User: The target is a PilZ domain-containing protein from Candidatus Omnitrophota.

Target sequence: MSQKVERRKYPRIRDENISIKLSGDGFDTITQSLDVSASGIYCKVDRPIPVMSRVQLVLSLPGKPNASHPITMNIDGVVVREHPVKKDGRVQYYDVAIFFNMLMPKERKSLIQYINSRVE

Starting nanobody (both chains are numbered sequentially): QVQLQESGGGLVQPGGSLRLSCAASGSISRDNVMGWYRQVPGKERELVATILGNGFTSFADSARGRFTISRGNAKNTVYLQMNNLKPEDTAVYYCWSADFSRGIYETWGQGTQVTVSS

Expert: All structures and binding effects here are predictions from modelled interfaces, not measurements.

User: What does F100L do to the binder?

Expert: Phe100, in CDR3, rests against the target's Gly40, Val80, Ala97, Ile98 and Phe99, with a backbone hydrogen bond to Tyr42. Leucine ranks far worse, and no reliable pose emerges. It is hydrophobic too, but probably cannot cover this patch as a broad ring does.

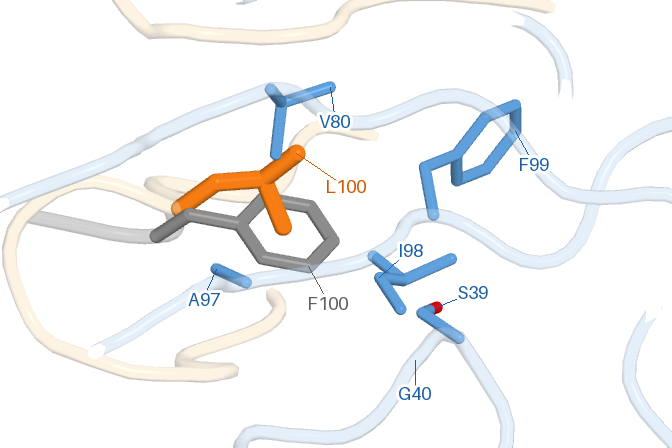
F100L overlaid on the earlier pose, with the old side chain gray, the new one orange and target residues, including Val80 and Phe99, blue. Each close-up shows one of several predicted models, with close polar atoms joined by dashes; the text counts only contacts that most of the models share.

User: How about V33M, F59L and A98Q together?

Expert: Val33 in CDR1 contacts target Phe99, while Phe59 in CDR2 grazes target Met102 and Ala98 in CDR3 grazes target Ser39. Predicted binding is much weaker, with no dependable placement. The longer methionine or glutamine may crowd the interface, though neither is tested alone.

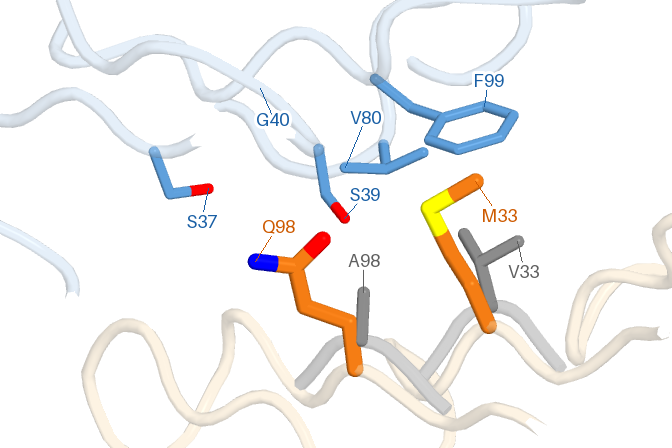
V33M and A98Q overlaid on the earlier pose, near target Ser39 and Phe99.

User: And Y105E?

Expert: Tyr105 in CDR3 lies against target Arg8 and Arg12, hydrogen-bonding to the latter. The edit is expected to help, and this design becomes the template for further edits. Glutamate only brushes Arg12, but may suit these positively charged surroundings. Elsewhere, binder Trp96 gains a hydrogen bond to target Ser39, and binder Ile104 and Trp108 reach target Val36 and Arg108, respectively.

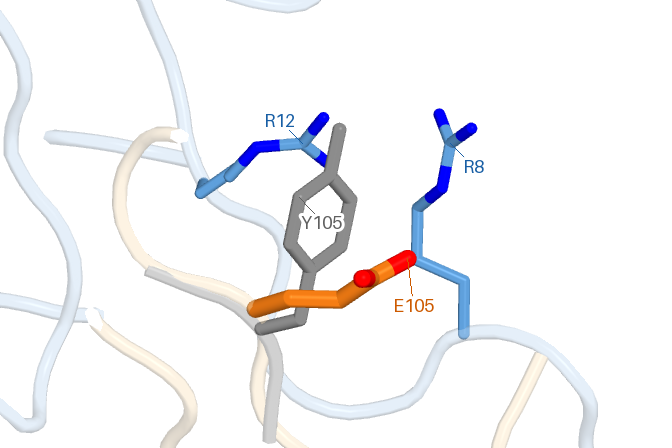
Y105E beside target Arg8 and Arg12.

User: What happens with F56G?

Expert: Phe56 in CDR2 leans on target Met52. The ranking hardly moves, so the template stays. That contact disappears, as does the bond from binder Trp96 to target Ser39, suggesting neither is essential.

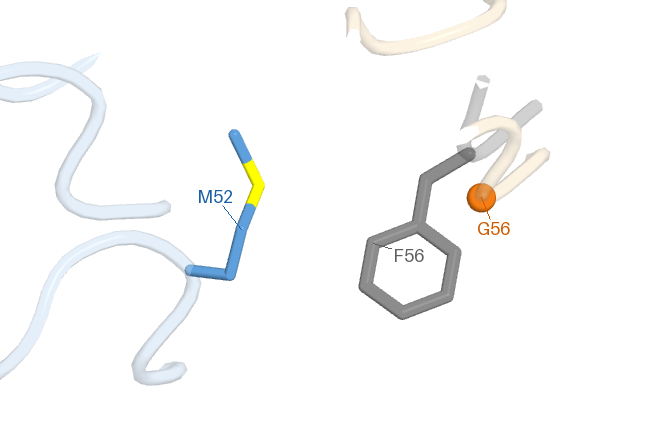
F56G beside target Met52.

User: What about S58D?

Expert: Ser58 in CDR2 hydrogen-bonds to target Asn101 and touches Met102. Predicted binding is stronger, and S58D joins the template. Aspartate keeps both contacts, and its carboxylate may be the better hydrogen-bond acceptor. Binder Glu44 also settles against target Lys109.

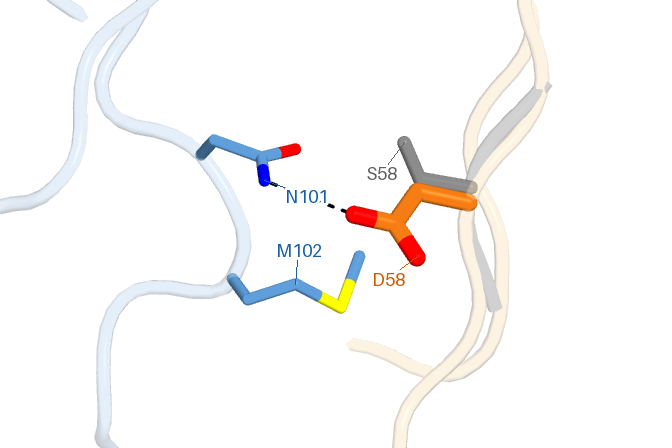
S58D with target Asn101 and Met102.

User: How does a round with S101D, E106S and T107G fare?

Expert: In CDR3, Ser101 skims target Tyr42 and Arg81, and Thr107 has no lasting contact. Glu106 hydrogen-bonds to target Ser39 and forms a salt bridge with Arg108. By the model, this variant is far less likely to bind, and its pose is uncertain. Losing the glutamate's bonds is a plausible cause, but the other edits could contribute.

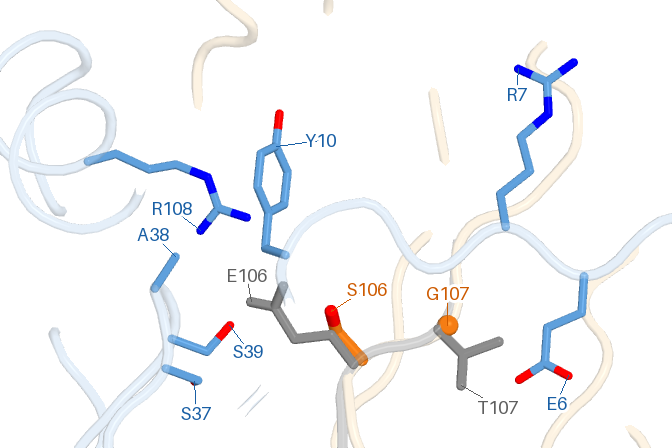
E106S and T107G overlaid on the earlier pose, near target Arg7, Ser39 and Arg108.

User: And D31E, A98Q and E106A?

Expert: Asp31 in CDR1 forms a salt bridge with target Arg81, Ala98 sits at the edge of target Ser39, and Glu106 holds target Ser39 and Arg108. The combination ranks far worse and cannot be placed reliably. Removing Glu106 and adding Gln98 are again suspects, though this round cannot separate the edits.

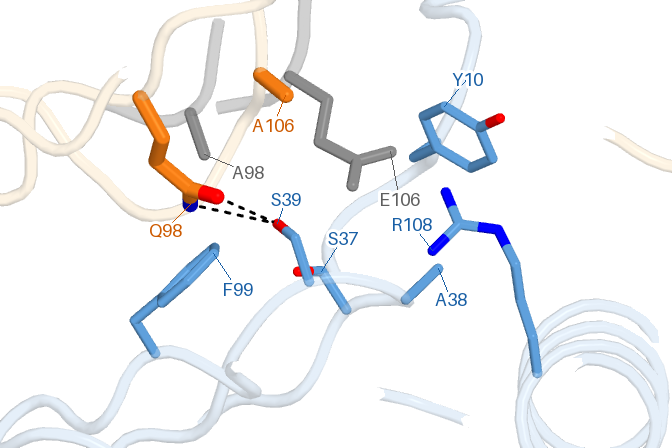
E106A and A98Q near target Ser39, Phe99 and Arg108.

User: What do F56Q, A98S and T107L do?

Expert: Phe56 meets target Met52, Ala98 grazes target Ser39, and Thr107 has no regular partner. Predicted binding is about the same, so the template is kept. Gln56 and Leu107 only skim target Met52 and Arg8. Ser98 hydrogen-bonds to target Ser39, but binder Trp96 and Glu106 each lose a bond to it, perhaps cancelling the gain.

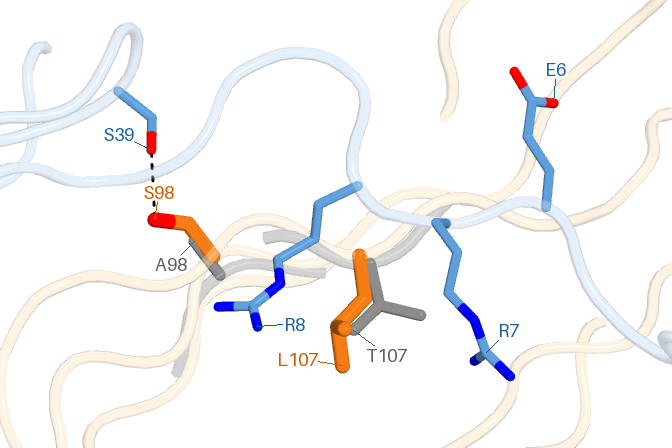
T107L and A98S near target Arg8 and Ser39.

User: How about F59L, F100I and I104M?

Expert: Phe59 brushes target Met102, Phe100 covers the hydrophobic patch, and Ile104 in CDR3 lies along target Ser37, Gly40, Ile41 and Tyr42. Together the edits are expected to hurt greatly. Ile100 retains only target Val80, while Met104 reaches target Ala97 and Ile98. Methionine may be moving into space the ring vacated without making up for it.

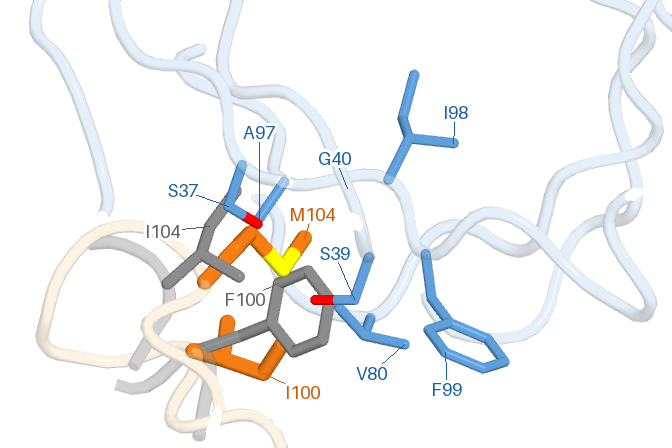
I104M and F100I with target Ser37, Val80, Ala97 and Ile98.

User: What does F56G do now that the template carries Asp58?

Expert: Phe56 still rests on target Met52. The variant again ranks about level and is not adopted. Glycine makes no lasting contact, so this ring seems dispensable in both backgrounds.

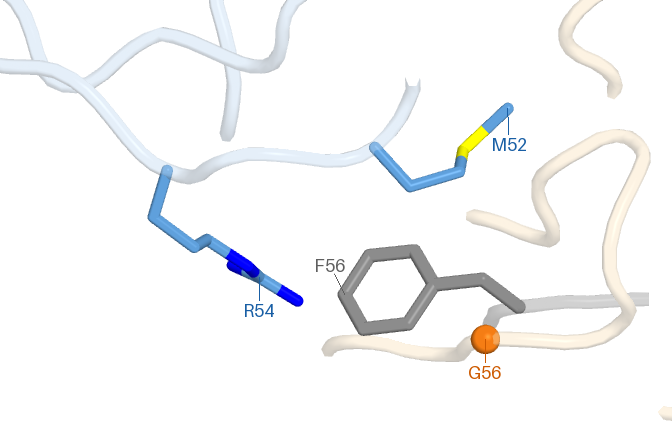
F56G near target Met52 and Arg54.

User: And S101A?

Expert: Ser101 lightly touches target Tyr42 and Arg81. Predicted binding is essentially unchanged, and the template stays. Alanine still grazes Arg81, and the hydroxyl apparently adds little.

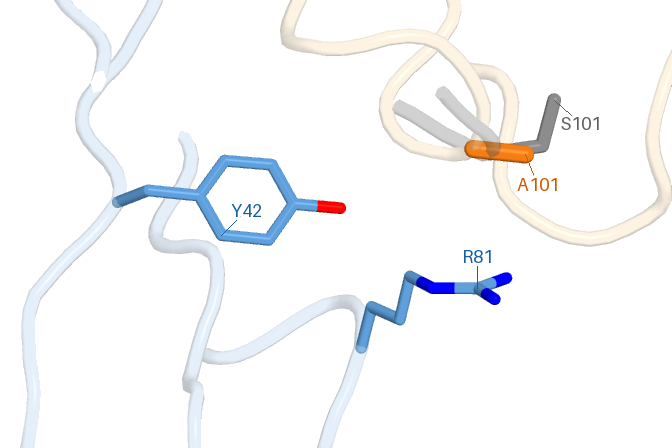
S101A beside target Tyr42 and Arg81.

User: What about F100Q?

Expert: Phe100 spans the target patch around Val80 and Phe99. With glutamine, the model finds binding far less likely and offers no trustworthy pose. A flexible polar amide is probably a poor match for this largely nonpolar surface.

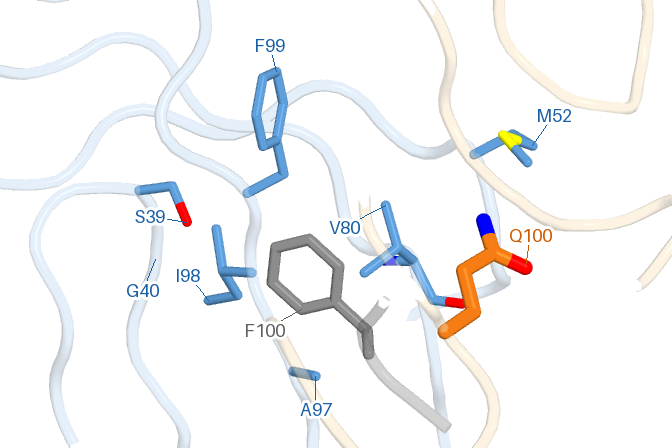
F100Q with target Val80, Ala97, Ile98 and Phe99.

User: How does D58V fare?

Expert: Asp58 hydrogen-bonds to target Asn101 and sits against Met102. Valine ranks far worse, with no convincing pose. Its side chain cannot hydrogen-bond, which likely matters because both serine and aspartate do so here.

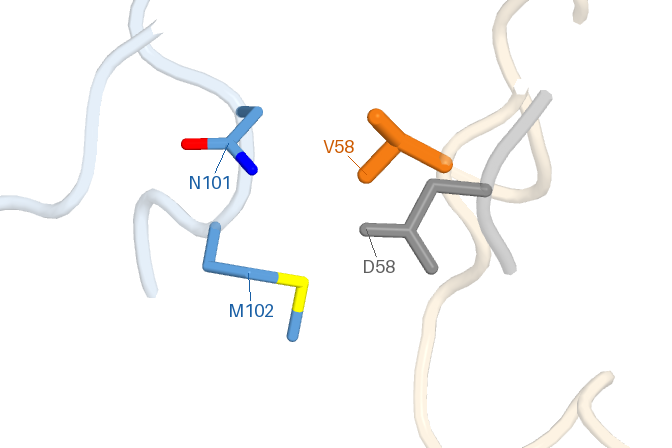
D58V beside target Asn101 and Met102.

User: And F59L alone?

Expert: Phe59 makes only glancing contact with target Met102. The edit is expected neither to help nor to hurt, and is not kept. Leucine makes the same light contact, which points to the accompanying edits as the trouble in the earlier F59L rounds.

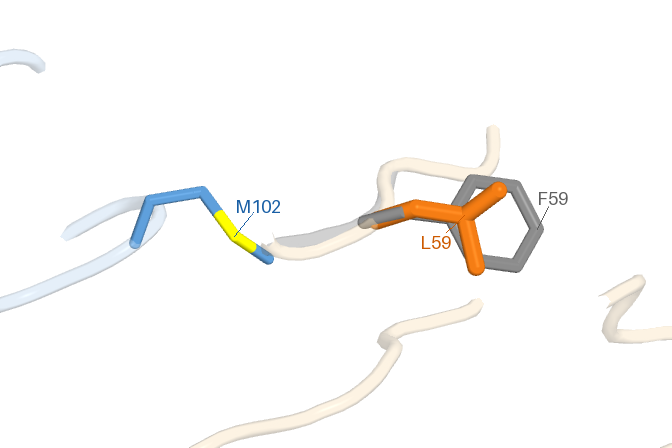
F59L beside target Met102.

User: What does A98V do?

Expert: Ala98 just reaches target Ser39. Valine ranks better and enters the template. It sits more fully against Ser39, and binder Phe100 gains contact with target Arg81, although binder Trp96 and Glu106 each give up a hydrogen bond to Ser39. A compact branched side chain probably fills spare room.

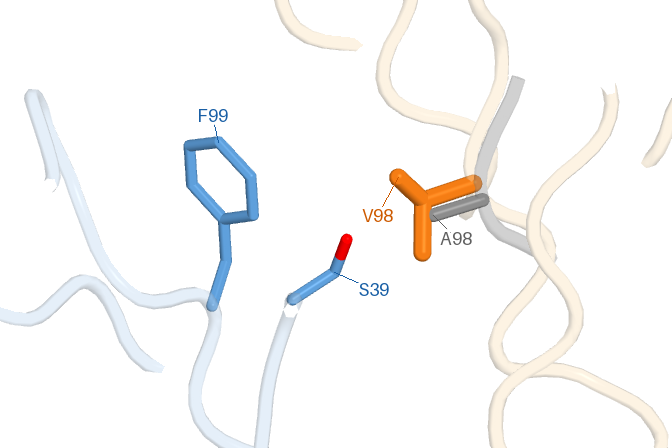
A98V with target Ser39 and Phe99.

User: What about D31S, T50N and G53S?

Expert: Asp31 pairs with target Arg81. In CDR2, Thr50 touches target Phe99 and Met102, while Gly53 has no consistent contact. Predicted binding is stronger, and all three edits pass into the template. Ser31 trades the salt bridge for contact with target Val80, and Ser53 grazes target Met52. Asn50 stays on target Phe99 and adds a hydrogen bond to Asn101. That bond may explain the gain, but no edit is isolated.

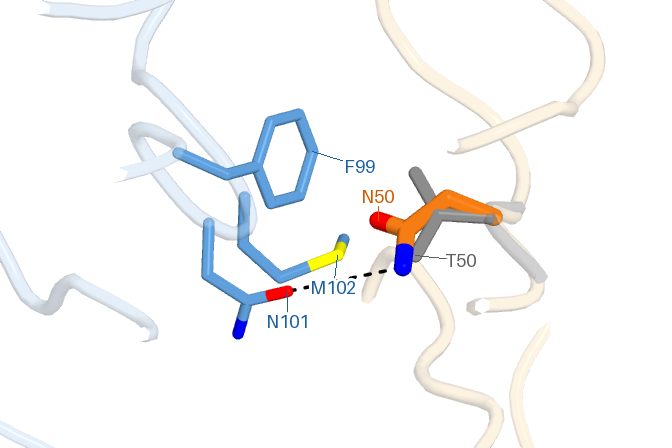
T50N with target Phe99, Asn101 and Met102.

User: And L52F?

Expert: Leu52 in CDR2 nestles against target Met52, Val78 and Phe99. By the model, the variant is about as likely to bind, so leucine stays. Phenylalanine meets the same residues, suggesting that extra bulk adds little. A salt bridge appears between binder Asp58 and target Arg54, without net benefit.

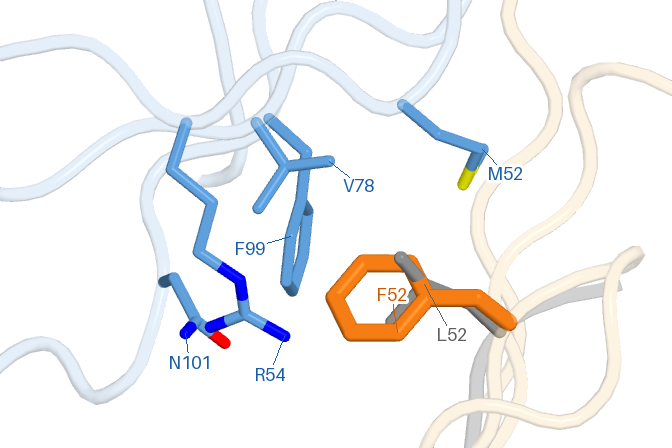
L52F with target Met52, Val78 and Phe99.

User: How about D58L?

Expert: Asp58 still bonds to target Asn101 and touches Met102. Predicted binding is much weaker. Leucine lies against Asn101 without a hydrogen bond, and binder Asn50 loses its own bond there. As with valine, the likely problem is a nonpolar group facing an amide that needs polar partners.

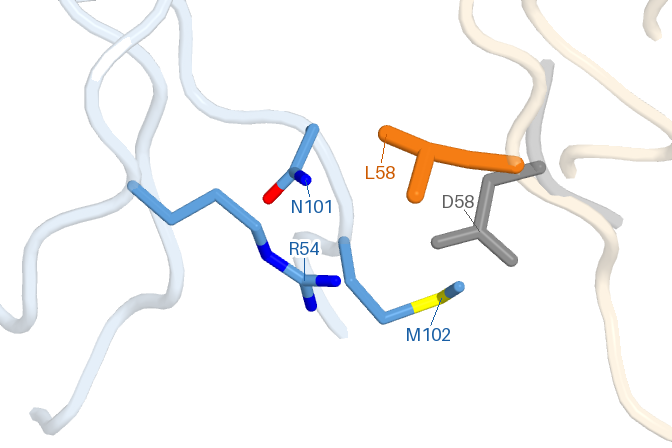
D58L near target Arg54, Asn101 and Met102.

User: What happens with F100S?

Expert: Phe100 covers target Gly40, Val80 and Ala97 through Phe99. Serine ranks worse and is not adopted. The pose shifts, Ser100 makes a backbone hydrogen bond to target Arg81, and binder Val33 moves from target Phe99 to Met52. Serine presumably leaves the patch unfilled, though the contacts do not clearly explain why it costs less than leucine or glutamine.

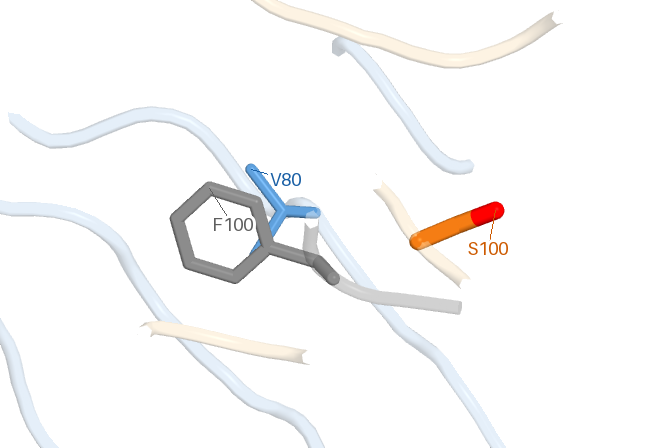
F100S near target Val80, with the old binder overlaid on the new pose.

User: Which design is best overall?

Expert: The template carrying D31S, T50N, G53S, S58D, A98V and Y105E ranks far better than the start, and its interface is confidently predicted.

Its sequence is: QVQLQESGGGLVQPGGSLRLSCAASGSISRSNVMGWYRQVPGKERELVANILSNGFTDFADSARGRFTISRGNAKNTVYLQMNNLKPEDTAVYYCWSVDFSRGIEETWGQGTQVTVSS

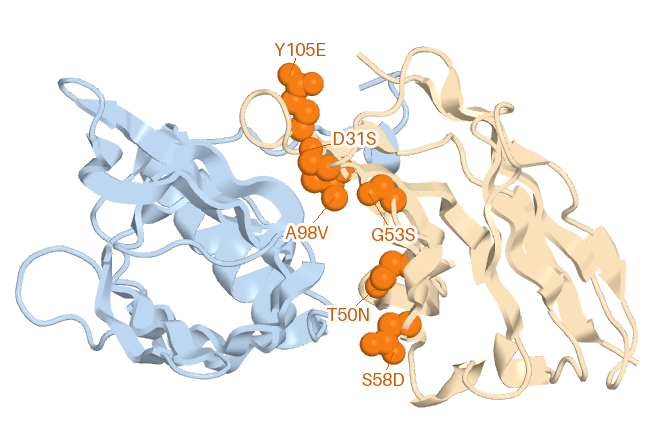
The final complex, with the target pale blue, the binder pale orange and side chains that differ from the start as orange spheres.

User: What does this target want from a binder?

Expert: The predictions favor phenylalanine at binder position 100, covering the target's hydrophobic patch around Val80 and Phe99. They also favor hydrogen-bonding partners for target Asn101: aspartate at binder position 58 and possibly asparagine at 50. Compact valine suits binder position 98, against target Ser39 and Phe99, and glutamate is preferred to tyrosine at 105, near the target's arginines.

Binder Ile104 and Glu106 look worth keeping for their contacts around target Gly40, Ser39 and Arg108, though neither is edited alone. Binder position 52 accepts leucine or phenylalanine, and 56, 59 and 101 tolerate the single edits tried. The predictions argue against replacing the binder's Phe100, putting a nonpolar side chain at 58 and, less certainly, shortening Glu106 or placing glutamine at 98.